Substitutions in an antibody Fv against a plasmid stabilization element

The target was a plasmid stabilization element from Hyphomicrobiales.

Target sequence: MAPRVLILPTALDNYRLAVRETARKWSTEQAKAYSRLLRAGFEGIPEAYARVRIKKDERVGNSLFRLYKIEHHYAVYIVVDDSTFVIAAVLHERMDIPAQLRTIERLTDREYAALMGHPRPKS

Starting Fv, with heavy (H:) and light (L:) chains each numbered sequentially: VH: EVQLVQSGAEVKKPGESLKISCKGSGYLFNYIPVGWVRQMPGKGLEWMGDINAAFETITYSEKFKVQVTISADKSISTAYLQWSSLKASDTAMYYCARFGLRSRKNPSLVIAYWGQGTLVTVSS VL: DIVMTQTPLSLSVTPGQPASISCRSSQSLVSSSGNNYLHWYLQKPGQSPQLLIYKASNRASGVPDRFSGSGSGTDFTLKISRVEAEDVGVYYCSQNLQDPYTFGQGTKVEIK

All structures and binding effects described here, however plausible, were computed rather than measured.

Round 1 tested H:I32Y in CDR-H1, where the isoleucine rested against target Leu115. With this substitution, the target was predicted to find the Fv a looser partner, so the starting design remained the baseline. The variant could not be placed reliably, which left the cause open, though the ring may have been too bulky for the site.

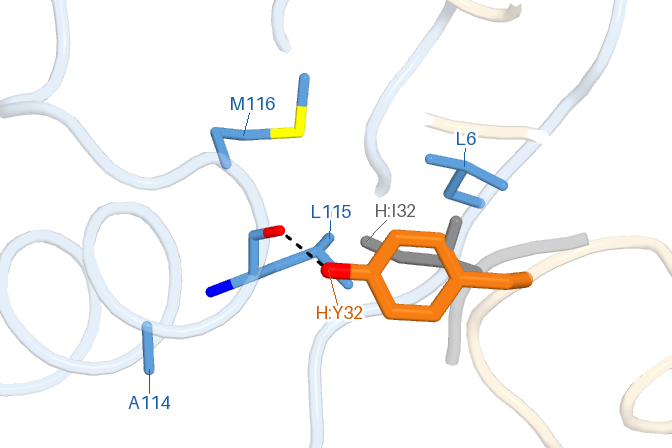
H:I32Y near target Leu6, Ala114, Leu115 and Met116, with the old side chain gray, the new one orange and target residues blue. Each close-up shows one of several predicted models, with close polar atoms joined by dashes; the description keeps to bonds found in a majority of the models.

Round 2 tested H:Y31W, replacing a tyrosine that lay against target Ile7, Pro9 and Leu12. The verdict on this variant was that it bound far worse in the model, and it was dropped. No dependable pose emerged. Possibly the larger indole did not fit this nonpolar patch.

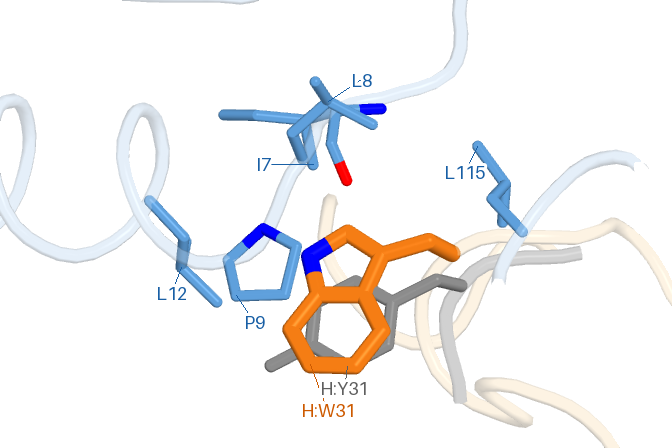
H:Y31W with target Ile7, Leu8, Pro9, Leu12 and Leu115.

Round 3 tested L:S33H in CDR-L1, where the serine touched and hydrogen-bonded to target Asp82. The predicted interface was about as good as that of the baseline, which stayed in place. Histidine made both of the same contacts, which probably explained the tie. Elsewhere, H:Glu56 gained a salt bridge to target Arg39, and L:Ser32 lost its hydrogen bond to target Arg53.

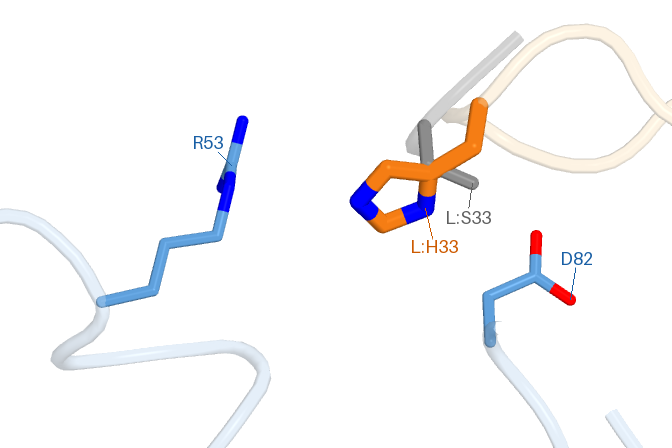
L:S33H with target Arg53 and Asp82.

Round 4 tested L:L97K in CDR-L3. The leucine leaned on target Met1 and made backbone hydrogen bonds with Met1 and Ala2. Following the substitution, the complex showed essentially unchanged predicted binding, and leucine was retained. Lysine kept only the bond to target Ala2, suggesting that leucine's contact with Met1 had contributed little.

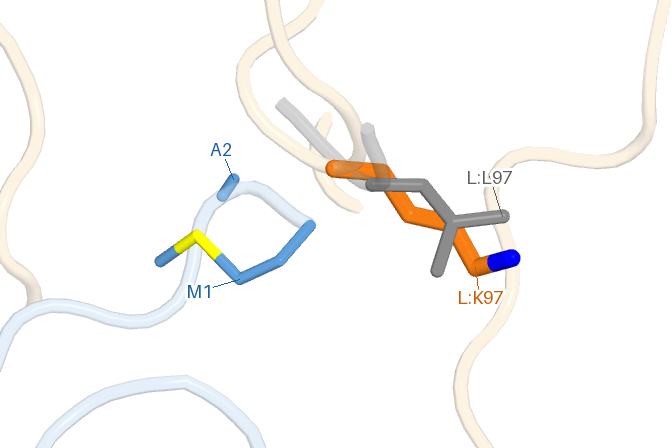
L:L97K with target Met1 and Ala2.

Round 5 tested L:L97F, replacing the same leucine beside target Met1 and Ala2. For this variant, the computed affinity improved greatly, and it became the baseline. Phenylalanine lay against target Met1 and kept the backbone bond to Ala2. A broad ring may have suited the flexible methionine better than leucine or lysine did. More distant shifts could also have mattered: H:Tyr31, H:Phe55 and H:Thr59 reached target Leu8, Ile87 and Arg4, respectively, while L:Ser32 and L:Tyr101 let go of target Arg53 and Ala2.

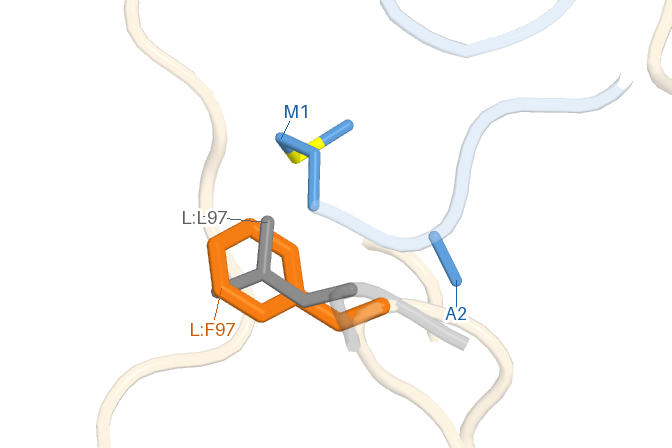
L:L97F with target Met1 and Ala2.

Round 6 tested H:I32F, at the isoleucine touching target Leu115. When it was introduced, the prediction was much looser binding, and it was discarded. The ring contacted target Ala114 and Leu115, but H:Arg102 left target Gly117, and L:Lys55 lost its salt bridge to target Asp81. Making room for an aromatic group here may have disturbed the wider interface.

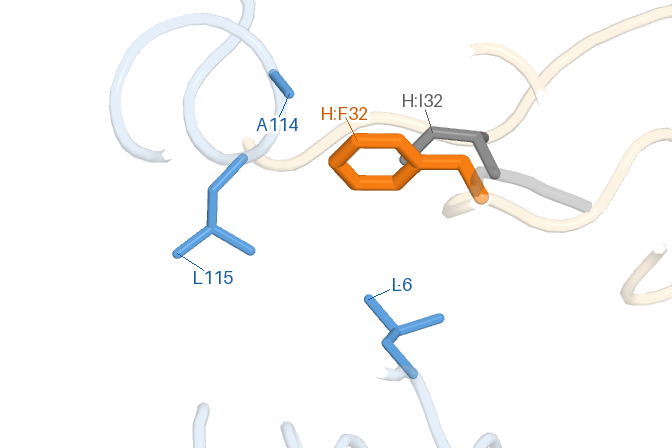
H:I32F with target Leu6, Ala114 and Leu115.

Round 7 tested H:R104T in CDR-H3, where the arginine lay against target His118. The target was expected to find this Fv much the same partner, and the baseline stood. Threonine also touched His118, so that contact apparently needed neither arginine's length nor its charge.

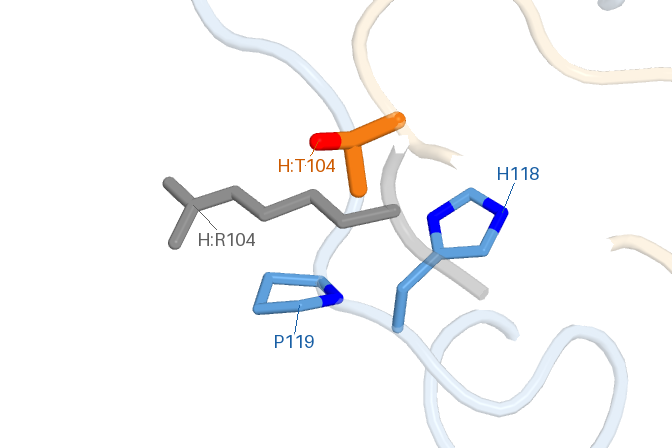
H:R104T with target His118 and Pro119.

Round 8 tested H:I32L + L:Y37R. The isoleucine contacted target Leu115, and the tyrosine contacted target Met1 and Ser83. The upshot was better predicted binding, and both substitutions entered the baseline. H:Leu32 stayed on Leu115, while L:Arg37 formed a salt bridge with target Asp81 and hydrogen bonds to its backbone and to Ser83. H:Ser108 and L:Ser31 also bonded to Asp81, although H:Tyr31 and H:Phe55 lost some packing. A positive charge beside this acidic target loop was a plausible source of the gain, but neither substitution was tested alone.

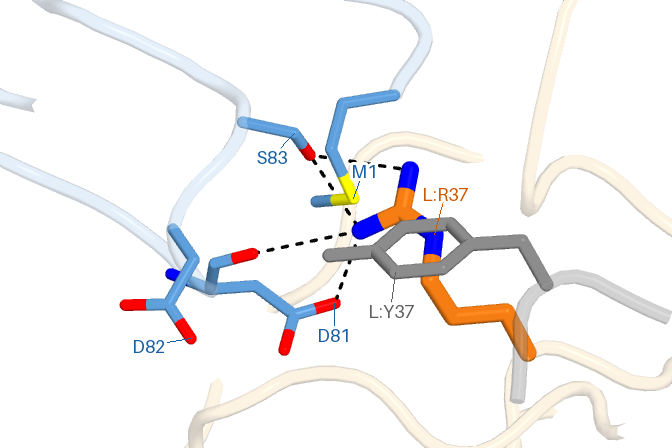
L:Y37R with target Met1, Asp81, Asp82 and Ser83.

Round 9 tested H:S103R + L:Q98W, at residues that only grazed target Met116 and Ala2, respectively. The modelled interface was likely equal to that of the baseline, and the pair was not kept. H:Arg103 still only brushed Met116, while L:Trp98 settled against target Met1. Extra bulk at these marginal sites seemed to offer little.

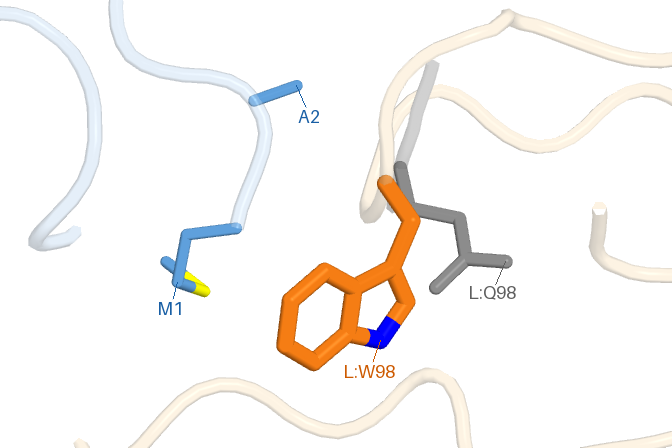
L:Q98W with target Met1 and Ala2.

Round 10 tested H:F55L in CDR-H2. The phenylalanine sat among target Val5, Ile7, Phe42 and Glu43, with a backbone hydrogen bond to Arg39. Following the substitution, the complex showed improved predicted binding, and the variant became the baseline. Leucine traded the contact with target Glu43 for one with Leu6 and kept the rest. H:Glu56 gained a salt bridge to target Arg39, and H:Thr57 met Glu43. The smaller side chain probably let the loop settle more closely onto this hydrophobic patch.

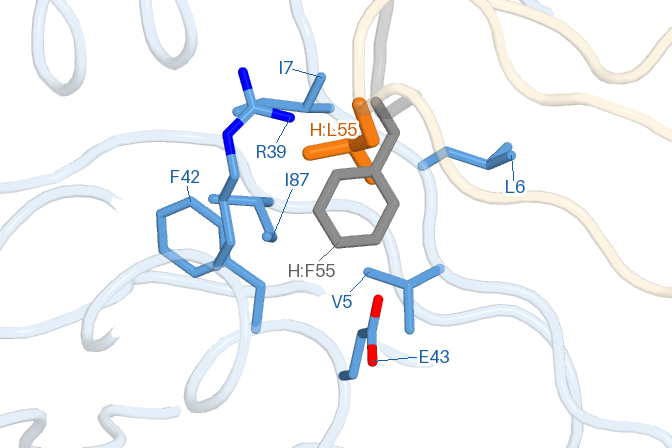
H:F55L with target Val5, Leu6, Ile7, Arg39, Phe42 and Glu43.

Round 11 tested H:L32W + H:L109N. The first leucine touched target Leu115, and the second touched target Arg4 and Thr84. For this variant, the predicted affinity declined, and both leucines stayed. H:Trp32 reached target Leu6, Leu115 and Met116, but H:Asn109 lost Thr84, and L:Tyr101 lost its hydrogen bond to Arg4. Crowding by the tryptophan, poorer nonpolar packing by the asparagine, or both could have been responsible.

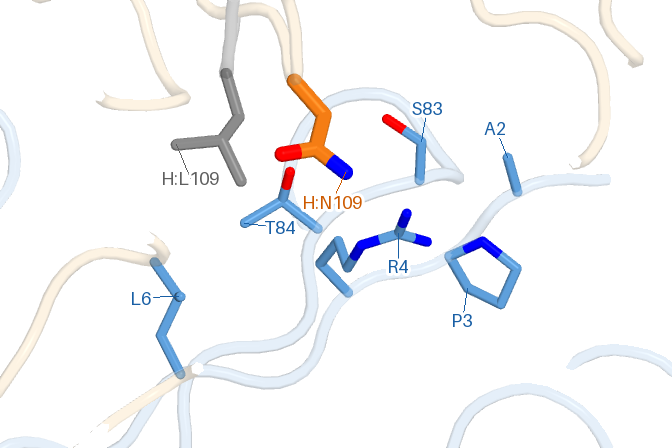
H:L109N with target Arg4, Leu6, Ser83 and Thr84.

Round 12 tested H:L55Y, replacing the leucine nestled against target Val5, Leu6, Ile7 and Phe42. Introducing it gave far looser computed binding, and the baseline was kept. Tyrosine found no stable contact with the target, and the salt bridge from H:Glu56 to target Arg39 disappeared. Since phenylalanine had been accommodated, the added hydroxyl was the likely difficulty, being costly to bury among nonpolar groups.

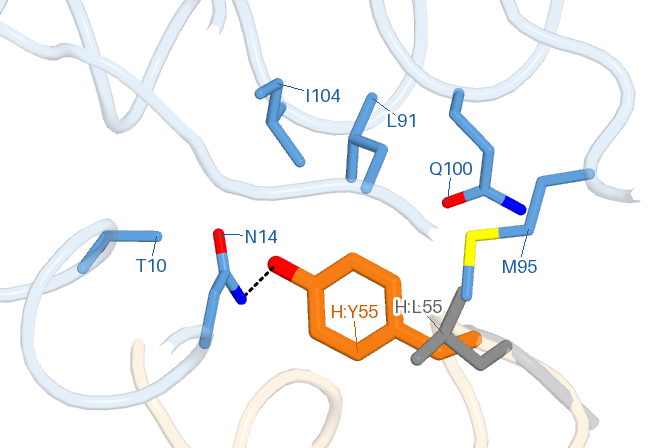
H:L55Y, with the previous binder overlaid on the variant's pose, and target Thr10, Asn14, Leu91, Met95, Gln100 and Ile104.

Round 13 tested H:Y31H, where the tyrosine now touched target Leu8, Pro9 and Leu12. The target was predicted to find this Fv an equivalent partner, so tyrosine stayed. Histidine kept the contacts with Pro9 and Leu12 and hydrogen-bonded to the backbone of target Ile7, perhaps making up for its smaller surface.

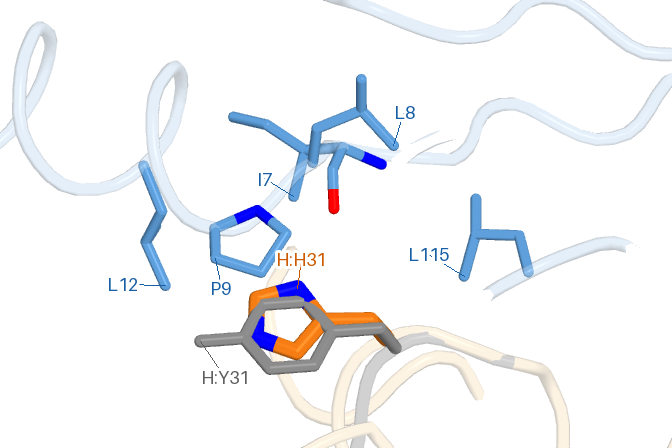
H:Y31H with target Ile7, Leu8, Pro9, Leu12 and Leu115.

Round 14 tested H:L32Y + H:D50F. The leucine rested on target Leu115, and the aspartate formed a salt bridge with target Arg4. This variant turned out to bind far worse in the model and was set aside. H:Tyr32 hydrogen-bonded to the backbone of target Ala114 and Leu115, but H:Leu28 lost contact with both. H:Phe50 touched target Pro3, and the salt bridge was gone. The missing charge pair and the ring at H:32 were both plausible causes, which this round could not separate.

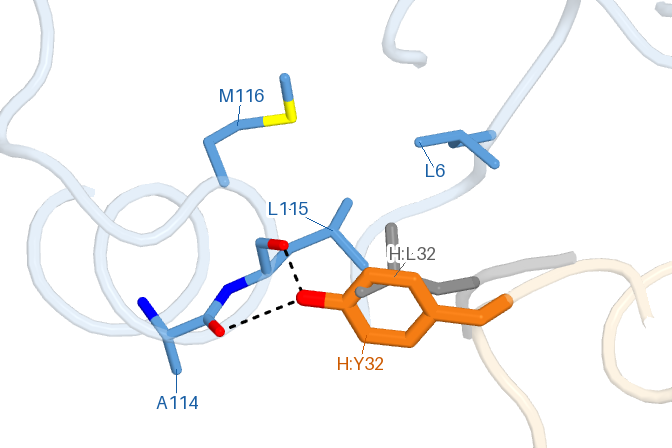
H:L32Y with target Leu6, Ala114, Leu115 and Met116.

Round 15 tested H:R104H, at an arginine that by then only skimmed target His118. The predicted interface was on a par with that of the baseline, which was retained. Histidine made no lasting target contact, again suggesting that this position contributed little.

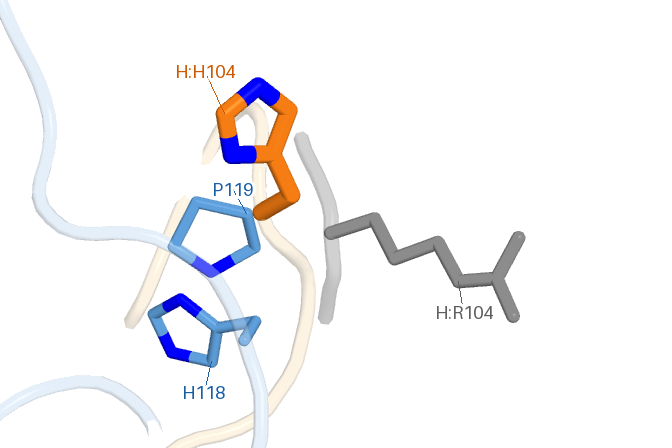
H:R104H with target His118 and Pro119.

Round 16 tested H:L55I + L:S33F. The leucine contacted target Val5, Leu6, Ile7, Phe42 and Arg39, and the serine made a backbone hydrogen bond to target Asp82. Following these substitutions, the complex showed about the same predicted binding, and neither was adopted. H:Ile55 touched only Val5 and Ile7, while L:Phe33 lay against target Asp81 and Asp82. A loss at one site may have offset a gain at the other, or both may have been neutral.

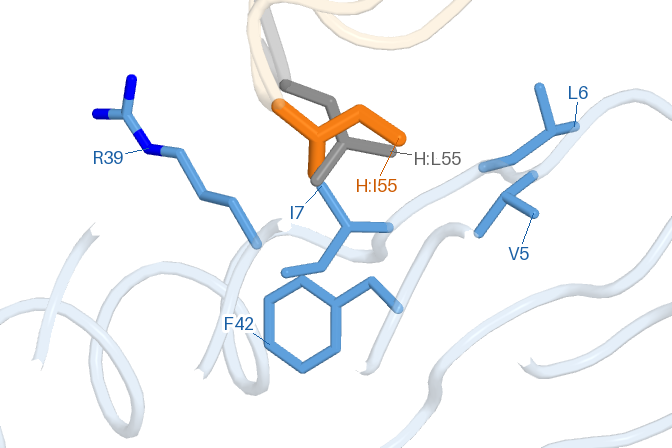
H:L55I with target Val5, Leu6, Ile7, Arg39 and Phe42.

The best design overall was the baseline from round 10, carrying H:I32L + H:F55L + L:Y37R + L:L97F. It was predicted to bind far better than the starting Fv, and its interface was modelled with confidence.

Final Fv: VH: EVQLVQSGAEVKKPGESLKISCKGSGYLFNYLPVGWVRQMPGKGLEWMGDINAALETITYSEKFKVQVTISADKSISTAYLQWSSLKASDTAMYYCARFGLRSRKNPSLVIAYWGQGTLVTVSS VL: DIVMTQTPLSLSVTPGQPASISCRSSQSLVSSSGNNRLHWYLQKPGQSPQLLIYKASNRASGVPDRFSGSGSGTDFTLKISRVEAEDVGVYYCSQNFQDPYTFGQGTKVEIK

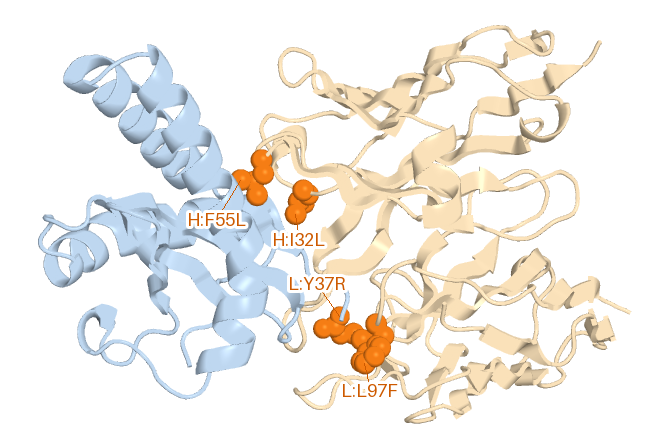
The whole final complex, with the target pale blue, the binder pale orange and the side chains that differ from the start as orange spheres.

Overall, the predictions favored a binder with closely sized side chains on the target's nonpolar patches. These were leucine at H:55 against target Val5 to Ile7 and Phe42, an aliphatic residue at H:32 against target Leu115, and a single ring, tyrosine or histidine, at H:31 against target Pro9 and Leu12. At L:97, beside target Met1, phenylalanine was strongly preferred. The favored design also matched charges, with H:Asp50 and L:Asp99 on target Arg4 and L:Arg37 on target Asp81, although none of these pairings was tested in isolation.

The predictions argued against tryptophan at H:31, tyrosine at H:55 and aromatic residues at H:32, even where these added local contacts. Replacing H:Asp50 or H:Leu109 looked risky, but each was changed only alongside an aromatic at H:32. The substitutions tried at H:103, H:104, L:33 and L:98 were tolerated, with no predicted gain in binding.